The starting design was an 84-residue minibinder directed at a bacterial acylphosphatase.

Target sequence: MPGRVRKRFIISGIVQGVGFRYYALKTALRFNIVGKVANASDESVIVEAEGMPEQVEEFSVFLRKGPLGSFVENVEEKDIEVTGENGFRIVSHMDM

Starting design: LKRKYLKEFEKFFDKYGDELNVYPDYPLDIEEPSSVEKLTKKDKKRMKRYFERLRKNPIVSKLLNEFFPKEDFDEFLKALETGQ

Backbone model:
Amino acid sequence: MPGRVRKRFIISGIVQGVGFRYYALKTALRFNIVGKVANASDESVIVEAEGMPEQVEEFSVFLRKGPLGSFVENVEEKDIEVTGENGFRIVSHMDM
Amino acid sequence: LKRKYLKEFEKFFDKYGDELNVYPDYPLDIEEPSSVEKLTKKDKKRMKRYFERLRKNPIVSKLLNEFFPKEDFDEFLKALETGQ
Repeated sequence: MPGRVRKRFIISGIVQGVGFRYYALKTALRFNIVGKVANASDESVIVEAEGMPEQVEEFSVFLRKGPLGSFVENVEEKDIEVTGENGFRIVSHMDM
Repeated sequence: LKRKYLKEFEKFFDKYGDELNVYPDYPLDIEEPSSVEKLTKKDKKRMKRYFERLRKNPIVSKLLNEFFPKEDFDEFLKALETGQ
């Protein structure tokens, strides 16, 4: 898809058990972001987000805020290959 | 675990979720009866901790009380703890 980017975000802090995955899903739908989110075994939340650069950037701003009751300590970003997938899903695990 | 309580939480999240920046943290599809039955003891303990956190926030607690009298909320938390 021309002009689209895909990023992986690794979000650490108090981010599991606080509604972060549904927060990410709701935010992704709002900004027309496709991809997926999972809790990781190291207590982080991993998000892959694909869309127009401006919308992915807006999405990343929301990931750094998090839902009420969360505390985002750090967000690592990495550019990854665009997949052209549809929708945004909560999944049970994600390869790092 | 009574599905009626999860349905009341869905109503709460639908009404106030975006405004309060609060979202569910439980297995994805509570509309599927089998998904509630598949909740492990570990899942239920995590859910209990999450709902206790929500209740400790003064604004969230006040609005939650519109949907859940204290007795019903306490019963729900107890059911999560006992796996009932």

Every structure and every effect on binding described here was predicted by computation, and none was measured.

The binder met the target mainly through the loop after its first helix. Binder N21 and V22 lay against the target's G66–L68 loop, while binder Y23 nestled among target G19, Y22, Y23, K26 and P67. Binder P24 and L28 rested on target Y22, and binder D18 and D25 formed salt bridges with target K26 and R21, respectively. From the second helix, binder R46 and Y50 reached target G17 and V18.

Below, residues belong to the binder unless marked as the target's, and the parent is the best design at that point.

## Design 1: Y26L and L63K

Y26, in the interface loop, only grazed target Y22, and L63 in the third helix had no lasting target contact. Together the replacements were predicted to improve binding, and both were carried forward. L26 brushed target R21 and Y22, K63 stayed clear, and packing on target V18 and I90 diminished elsewhere. These contacts did not explain the gain.

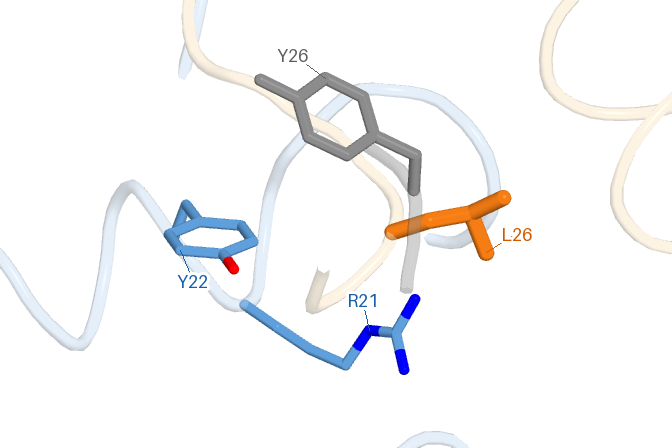
Y26L beside target R21 and Y22, with the old side chain in gray, the new one in orange and target residues in blue. In every panel, a dashed line is a polar contact in that particular model; the discussion ignores those that don't recur across predictions.

## Design 2: N21I and N57V

N21 hydrogen-bonded to the backbone of target G66, packed against target P67 and paired its own backbone with that of target L68. N57, in a later loop, skimmed target L68. This design was predicted to bind far worse and was dropped. It had no reliable pose, perhaps because isoleucine lacks asparagine's hydrogen-bonding amide, though N57V may have contributed.

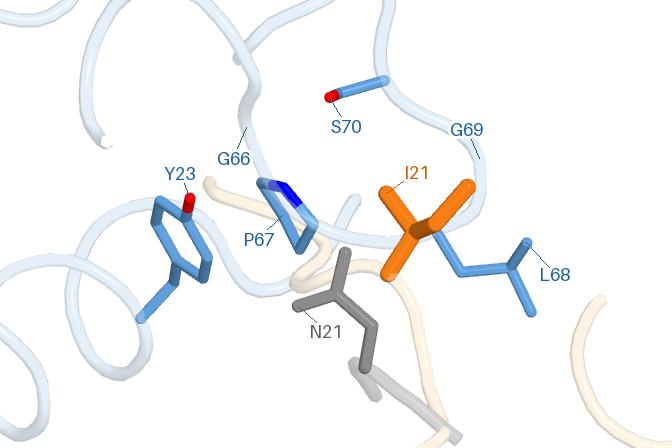
N21I laid onto the parent's pose, near target Y23 and G66 through S70.

## Design 3: L26Y and R46Y

L26 lightly touched target R21 and Y22, while R46 in the second helix sat near the like charge of target R21. Predicted binding was about the same, so the parent stayed. Y26 made a backbone hydrogen bond to target R21, and Y46 hydrogen-bonded to target N39 and the backbone of target G17. Trading an apparent repulsion for new bonds brought no net benefit.

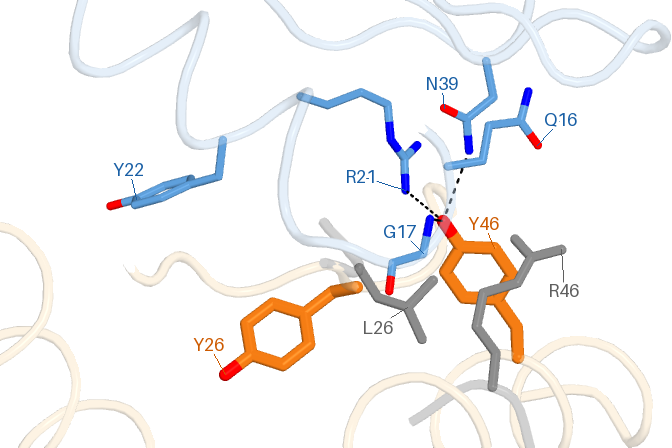
R46Y and L26Y with target Q16, G17, R21, Y22 and N39.

## Design 4: P24L

P24, in the middle of the interface loop, lay against target Y22. Leucine here was predicted to impair binding severely and was not kept. It made only glancing contact with target G19 and Y22. Proline probably supplied both a compact surface for the aromatic ring and a backbone restraint that positioned its neighbors.

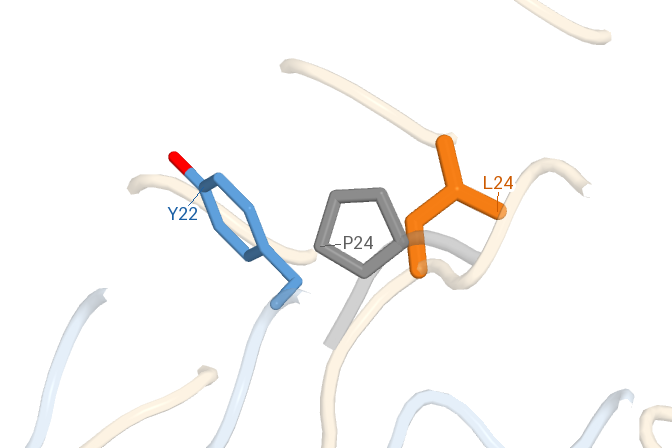
P24L next to target Y22.

## Design 5: D25G and R53K

Loop residue D25 formed a salt bridge with target R21 and hydrogen bonds to the backbone of target V18 and G19. R53, in the second helix, just reached target G17 and V18. The variant was predicted to bind worse and was set aside. G25 retained only faint contact with target G19. New bonds linked K53 to the backbone of target G69, D29 to target R21 and R46 to target Q16, but apparently could not make up for what was lost.

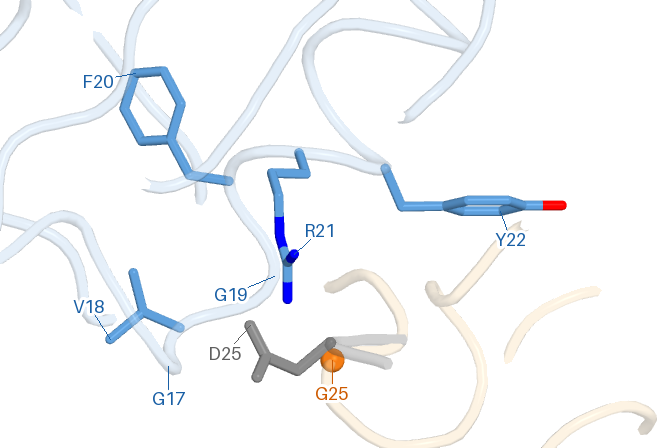
D25G beside target G17 through Y22.

## Design 6: L20V

L20, at the end of the first helix, scarcely met target L68. The replacement was predicted to impair binding greatly, and leucine stayed. No dependable pose emerged. Valine is shorter and branches close to the backbone, which suits helices poorly, so it may have unsettled the base of the interface loop.

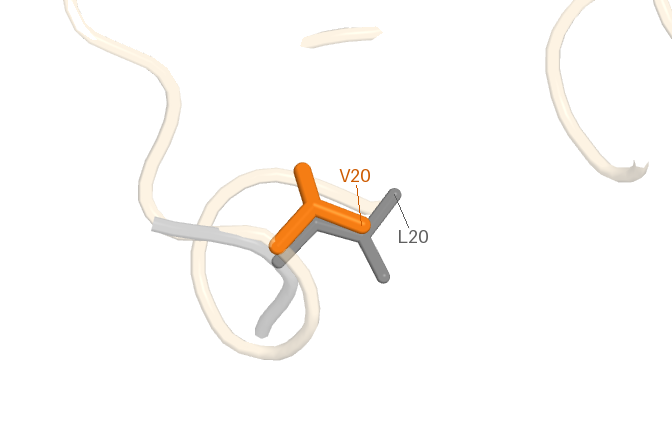
L20V laid onto the parent's pose, with no target residue close enough to draw.

## Design 7: L26Y and A79S

L26 grazed target R21 and Y22, and A79 in the fourth helix had no persistent target contact. The pair left predicted binding essentially unchanged, and neither was retained. Y26 again formed a backbone hydrogen bond to target R21, while S79 stayed off the interface. A bond made through the backbone may depend little on the side chain.

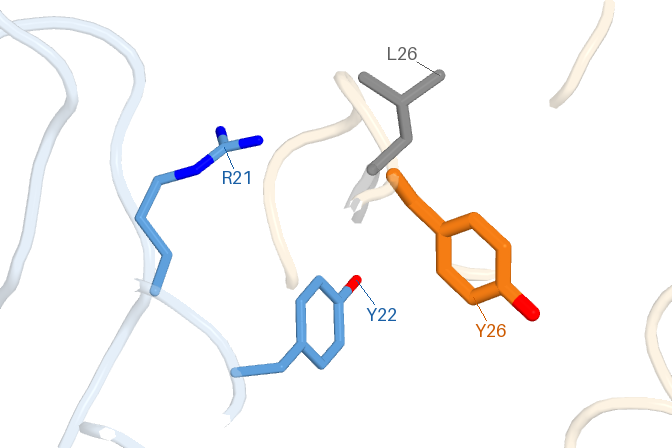
L26Y with target R21 and Y22.

## Design 8: L20P

L20, in marginal contact with target L68, was next changed to proline. The result was predicted to bind far worse and was discarded. It could not be placed on the target with confidence. Proline lacks the backbone NH that helices use for hydrogen bonding, so, as with valine, disturbed local structure was a plausible cause.

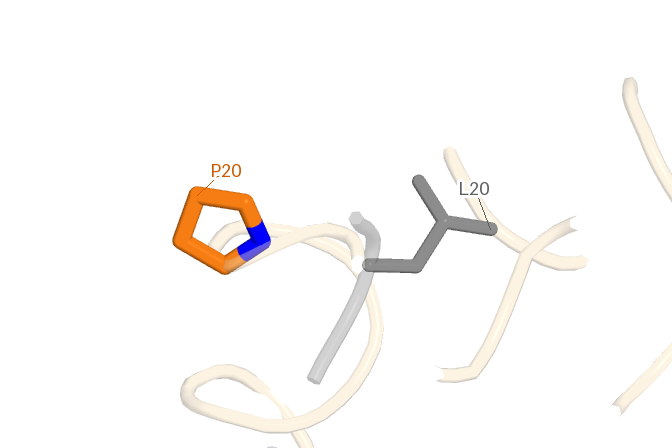
L20P overlaid on the parent's pose, with no target residue in drawing range.

## Design 9: L28P and F68I

L28, late in the interface loop, only brushed target Y22, and F68, in the loop after the third helix, held no steady contact with the target. This design was predicted to bind better and became the parent. P28 settled against target I90 and S92, Y23 regained packing on target G19, and L26 gained a backbone hydrogen bond to target R21. Proline may have stiffened the loop in a useful shape, although its effect could not be separated from that of F68I.

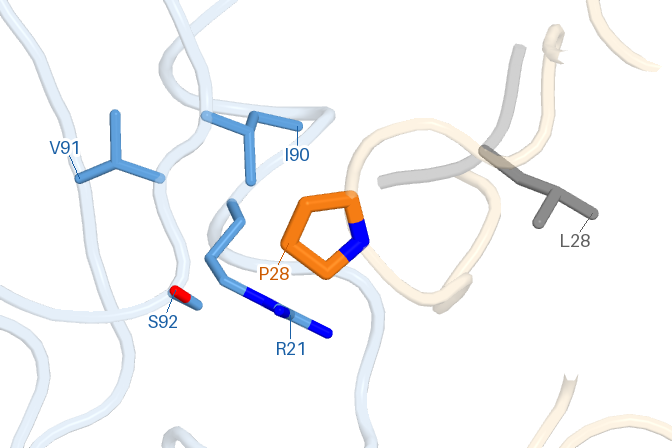
L28P near target R21, I90, V91 and S92, with the old binder laid onto the new pose.

## Design 10: V22F and R53K

Loop residue V22 leaned on target L68, and R53 now hydrogen-bonded to the backbone of target G17. Binding was predicted to be far worse, so both replacements were dropped. There was no trustworthy pose to inspect. Phenylalanine may have been too bulky beside target L68, or lysine may have lost arginine's bond.

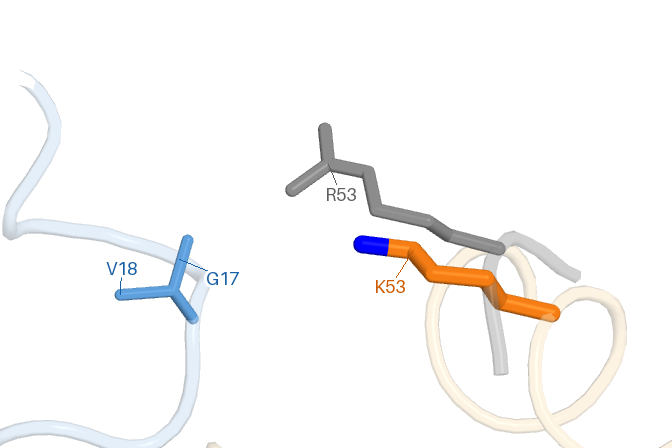
R53K beside target G17 and V18.

## Design 11: L20M and Y23L

L20 skimmed target L68, whereas loop residue Y23 filled the site formed by target G19, Y22, Y23, K26 and P67. These replacements were predicted to impair binding sharply, and the parent stood. No convincing pose was found. Leucine probably could not cover the surface that tyrosine's broad ring did, but methionine's share was unknown.

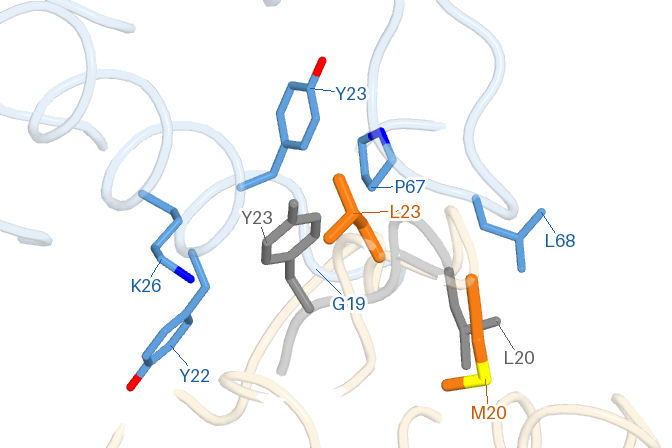
Y23L and L20M laid onto the parent's pose, with target G19, Y22, Y23, K26, P67 and L68.

## Design 12: L20F

L20, still at the fringe of target L68, was replaced by an aromatic residue. The design was predicted to bind about as well as the parent, which was retained. F20 touched target L68 just as lightly, and I59 gained packing there. Compared with valine and proline, this suggested that the position needed a large, helix-compatible side chain to support the binder itself.

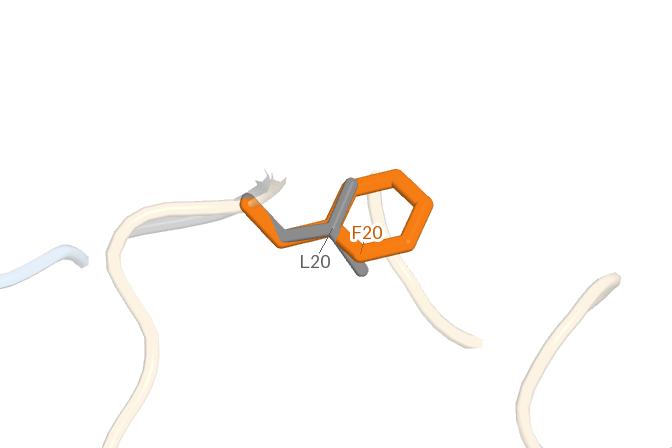
L20F, with no target residue near enough to show.

## Design 13: Y23I and R53H

Y23 sat between the target's helix and target P67, and R53 bonded to the backbone of target G17. The combination was predicted to bind much worse and went no further. Its placement on the target was uncertain. Loss of the aromatic ring was again a likely cause, though here too a second replacement clouded the reading.

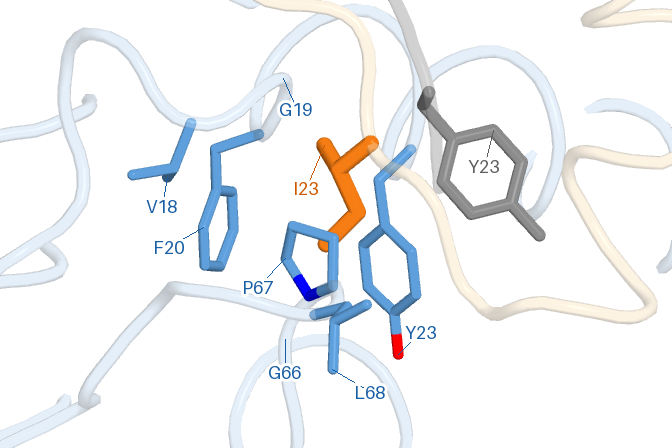
Y23I laid onto the parent's pose, near target V18 through F20, Y23 and G66 through L68.

## Design 14: N21V

N21, which held the target's G66–L68 loop, was replaced on its own. Valine was predicted to impair binding heavily and was rejected. The binder adopted a different pose, with V21 against target Y22. A nonpolar side chain cannot hydrogen-bond to the backbone of target G66, an interaction that probably helped align the two loops.

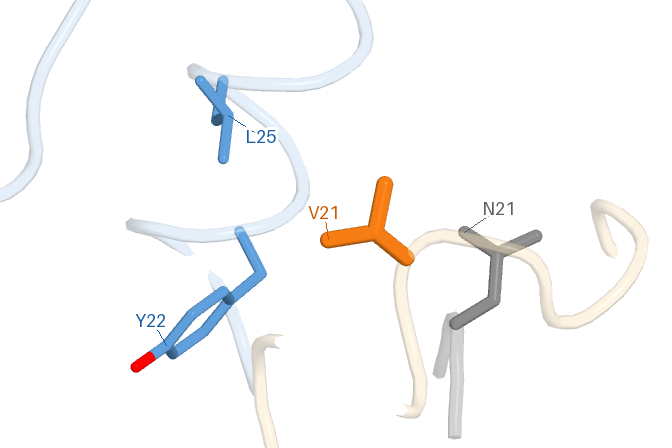
N21V with target Y22 and L25, the old binder laid onto the new pose.

## Design 15: D25Y and L26K

D25 bonded to the backbone of target G19 and paired with the charge of target R21. L26 rested on target Y22 and made a backbone bond to target R21. Far worse binding was predicted, and the parent was kept. The variant had no reliable pose. Removing a negative charge and adding a positive one near target R21 was probably unfavorable, and tyrosine may also have crowded the target's glycine-rich loop.

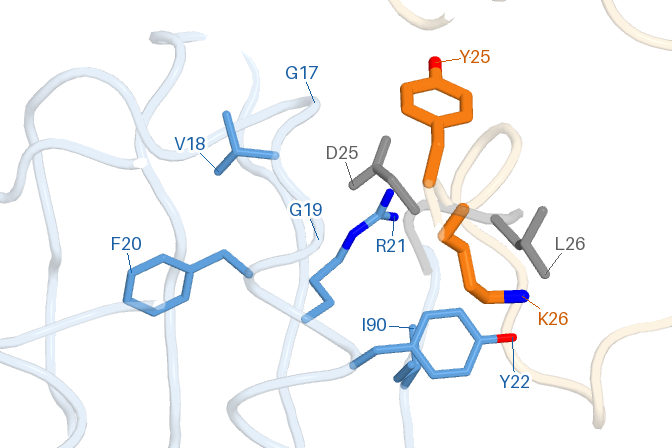
D25Y and L26K with target G17 through Y22 and I90.

## Design 16: N21D

N21, bonded to the backbone of target G66 and L68, was exchanged for its similarly shaped acidic counterpart. This design was predicted to bind far worse, so asparagine remained. D21 kept contact with target P67 and L68 and gained a salt bridge with target K65, but lost the bond to target G66. Like valine, charged aspartate has no side-chain hydrogen-bond donor, which pointed to asparagine's NH2 as the important group.

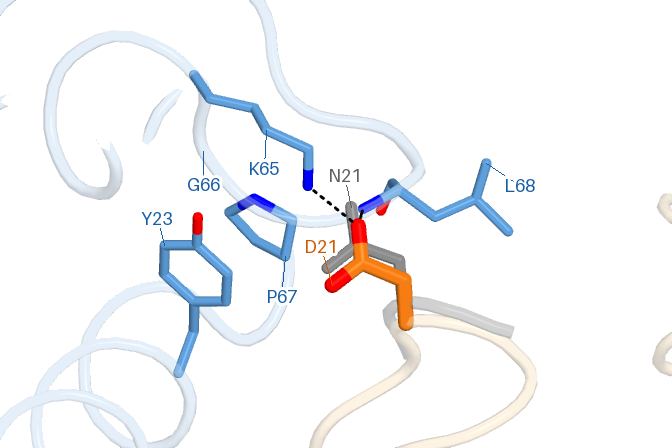
N21D beside target Y23 and K65 through L68.

## Design 17: L64I

L64, in the third helix, had no lasting contact with the target. Isoleucine was predicted to improve binding and was carried forward. I64 made no steady contact either, so the interface offered no explanation, although altered packing within the binder was possible.

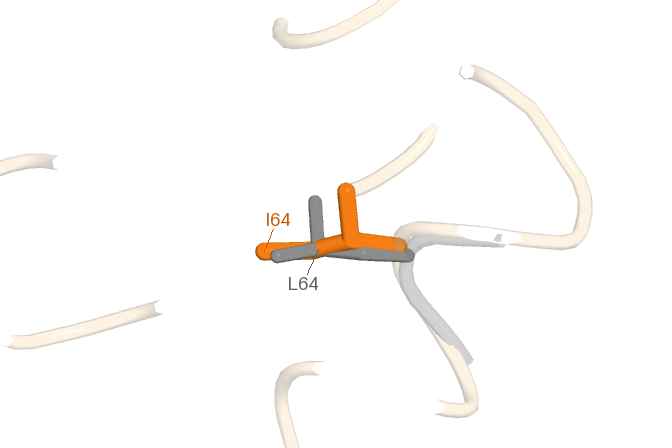
L64I, with no target residue close enough to appear.

## The final design and what the target favors

Design 17 was the best overall. It carried Y26L, L28P, L63K, L64I and F68I, had a confidently modelled interface, and was predicted to bind far better than the start.

Final design: LKRKYLKEFEKFFDKYGDELNVYPDLPPDIEEPSSVEKLTKKDKKRMKRYFERLRKNPIVSKKINEFIPKEDFDEFLKALETGQ

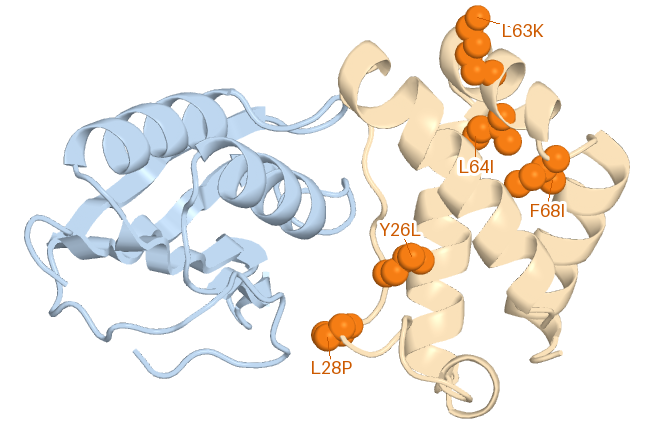
The whole final complex, with the target in pale blue, the binder in pale orange and side chains that differ from the start as orange spheres.

The predictions favored a binder whose interface was carried by one well-supported loop. They preferred asparagine at 21 for the backbone of target G66 and proline at 24 against target Y22. Paired replacements, which are weaker evidence, supported compact valine at 22 on target L68, tyrosine at 23 between the target's helix and target P67, aspartate at 25 for target G19 and R21, and proline at 28 against target I90 through S92. D18 retained its salt bridge with target K26 but was never varied.

Position 26 accepted leucine or tyrosine, and position 20 leucine or phenylalanine. The predictions argued against valine or proline at 20, a nonpolar or acidic residue at 21 and leucine at 24, and less directly against extra bulk at 22 or losing the ring at 23 or the acid at 25. Added hydrogen bonds and salt bridges did not guarantee better predicted binding, whereas a conservative replacement away from the interface, L64I, improved it.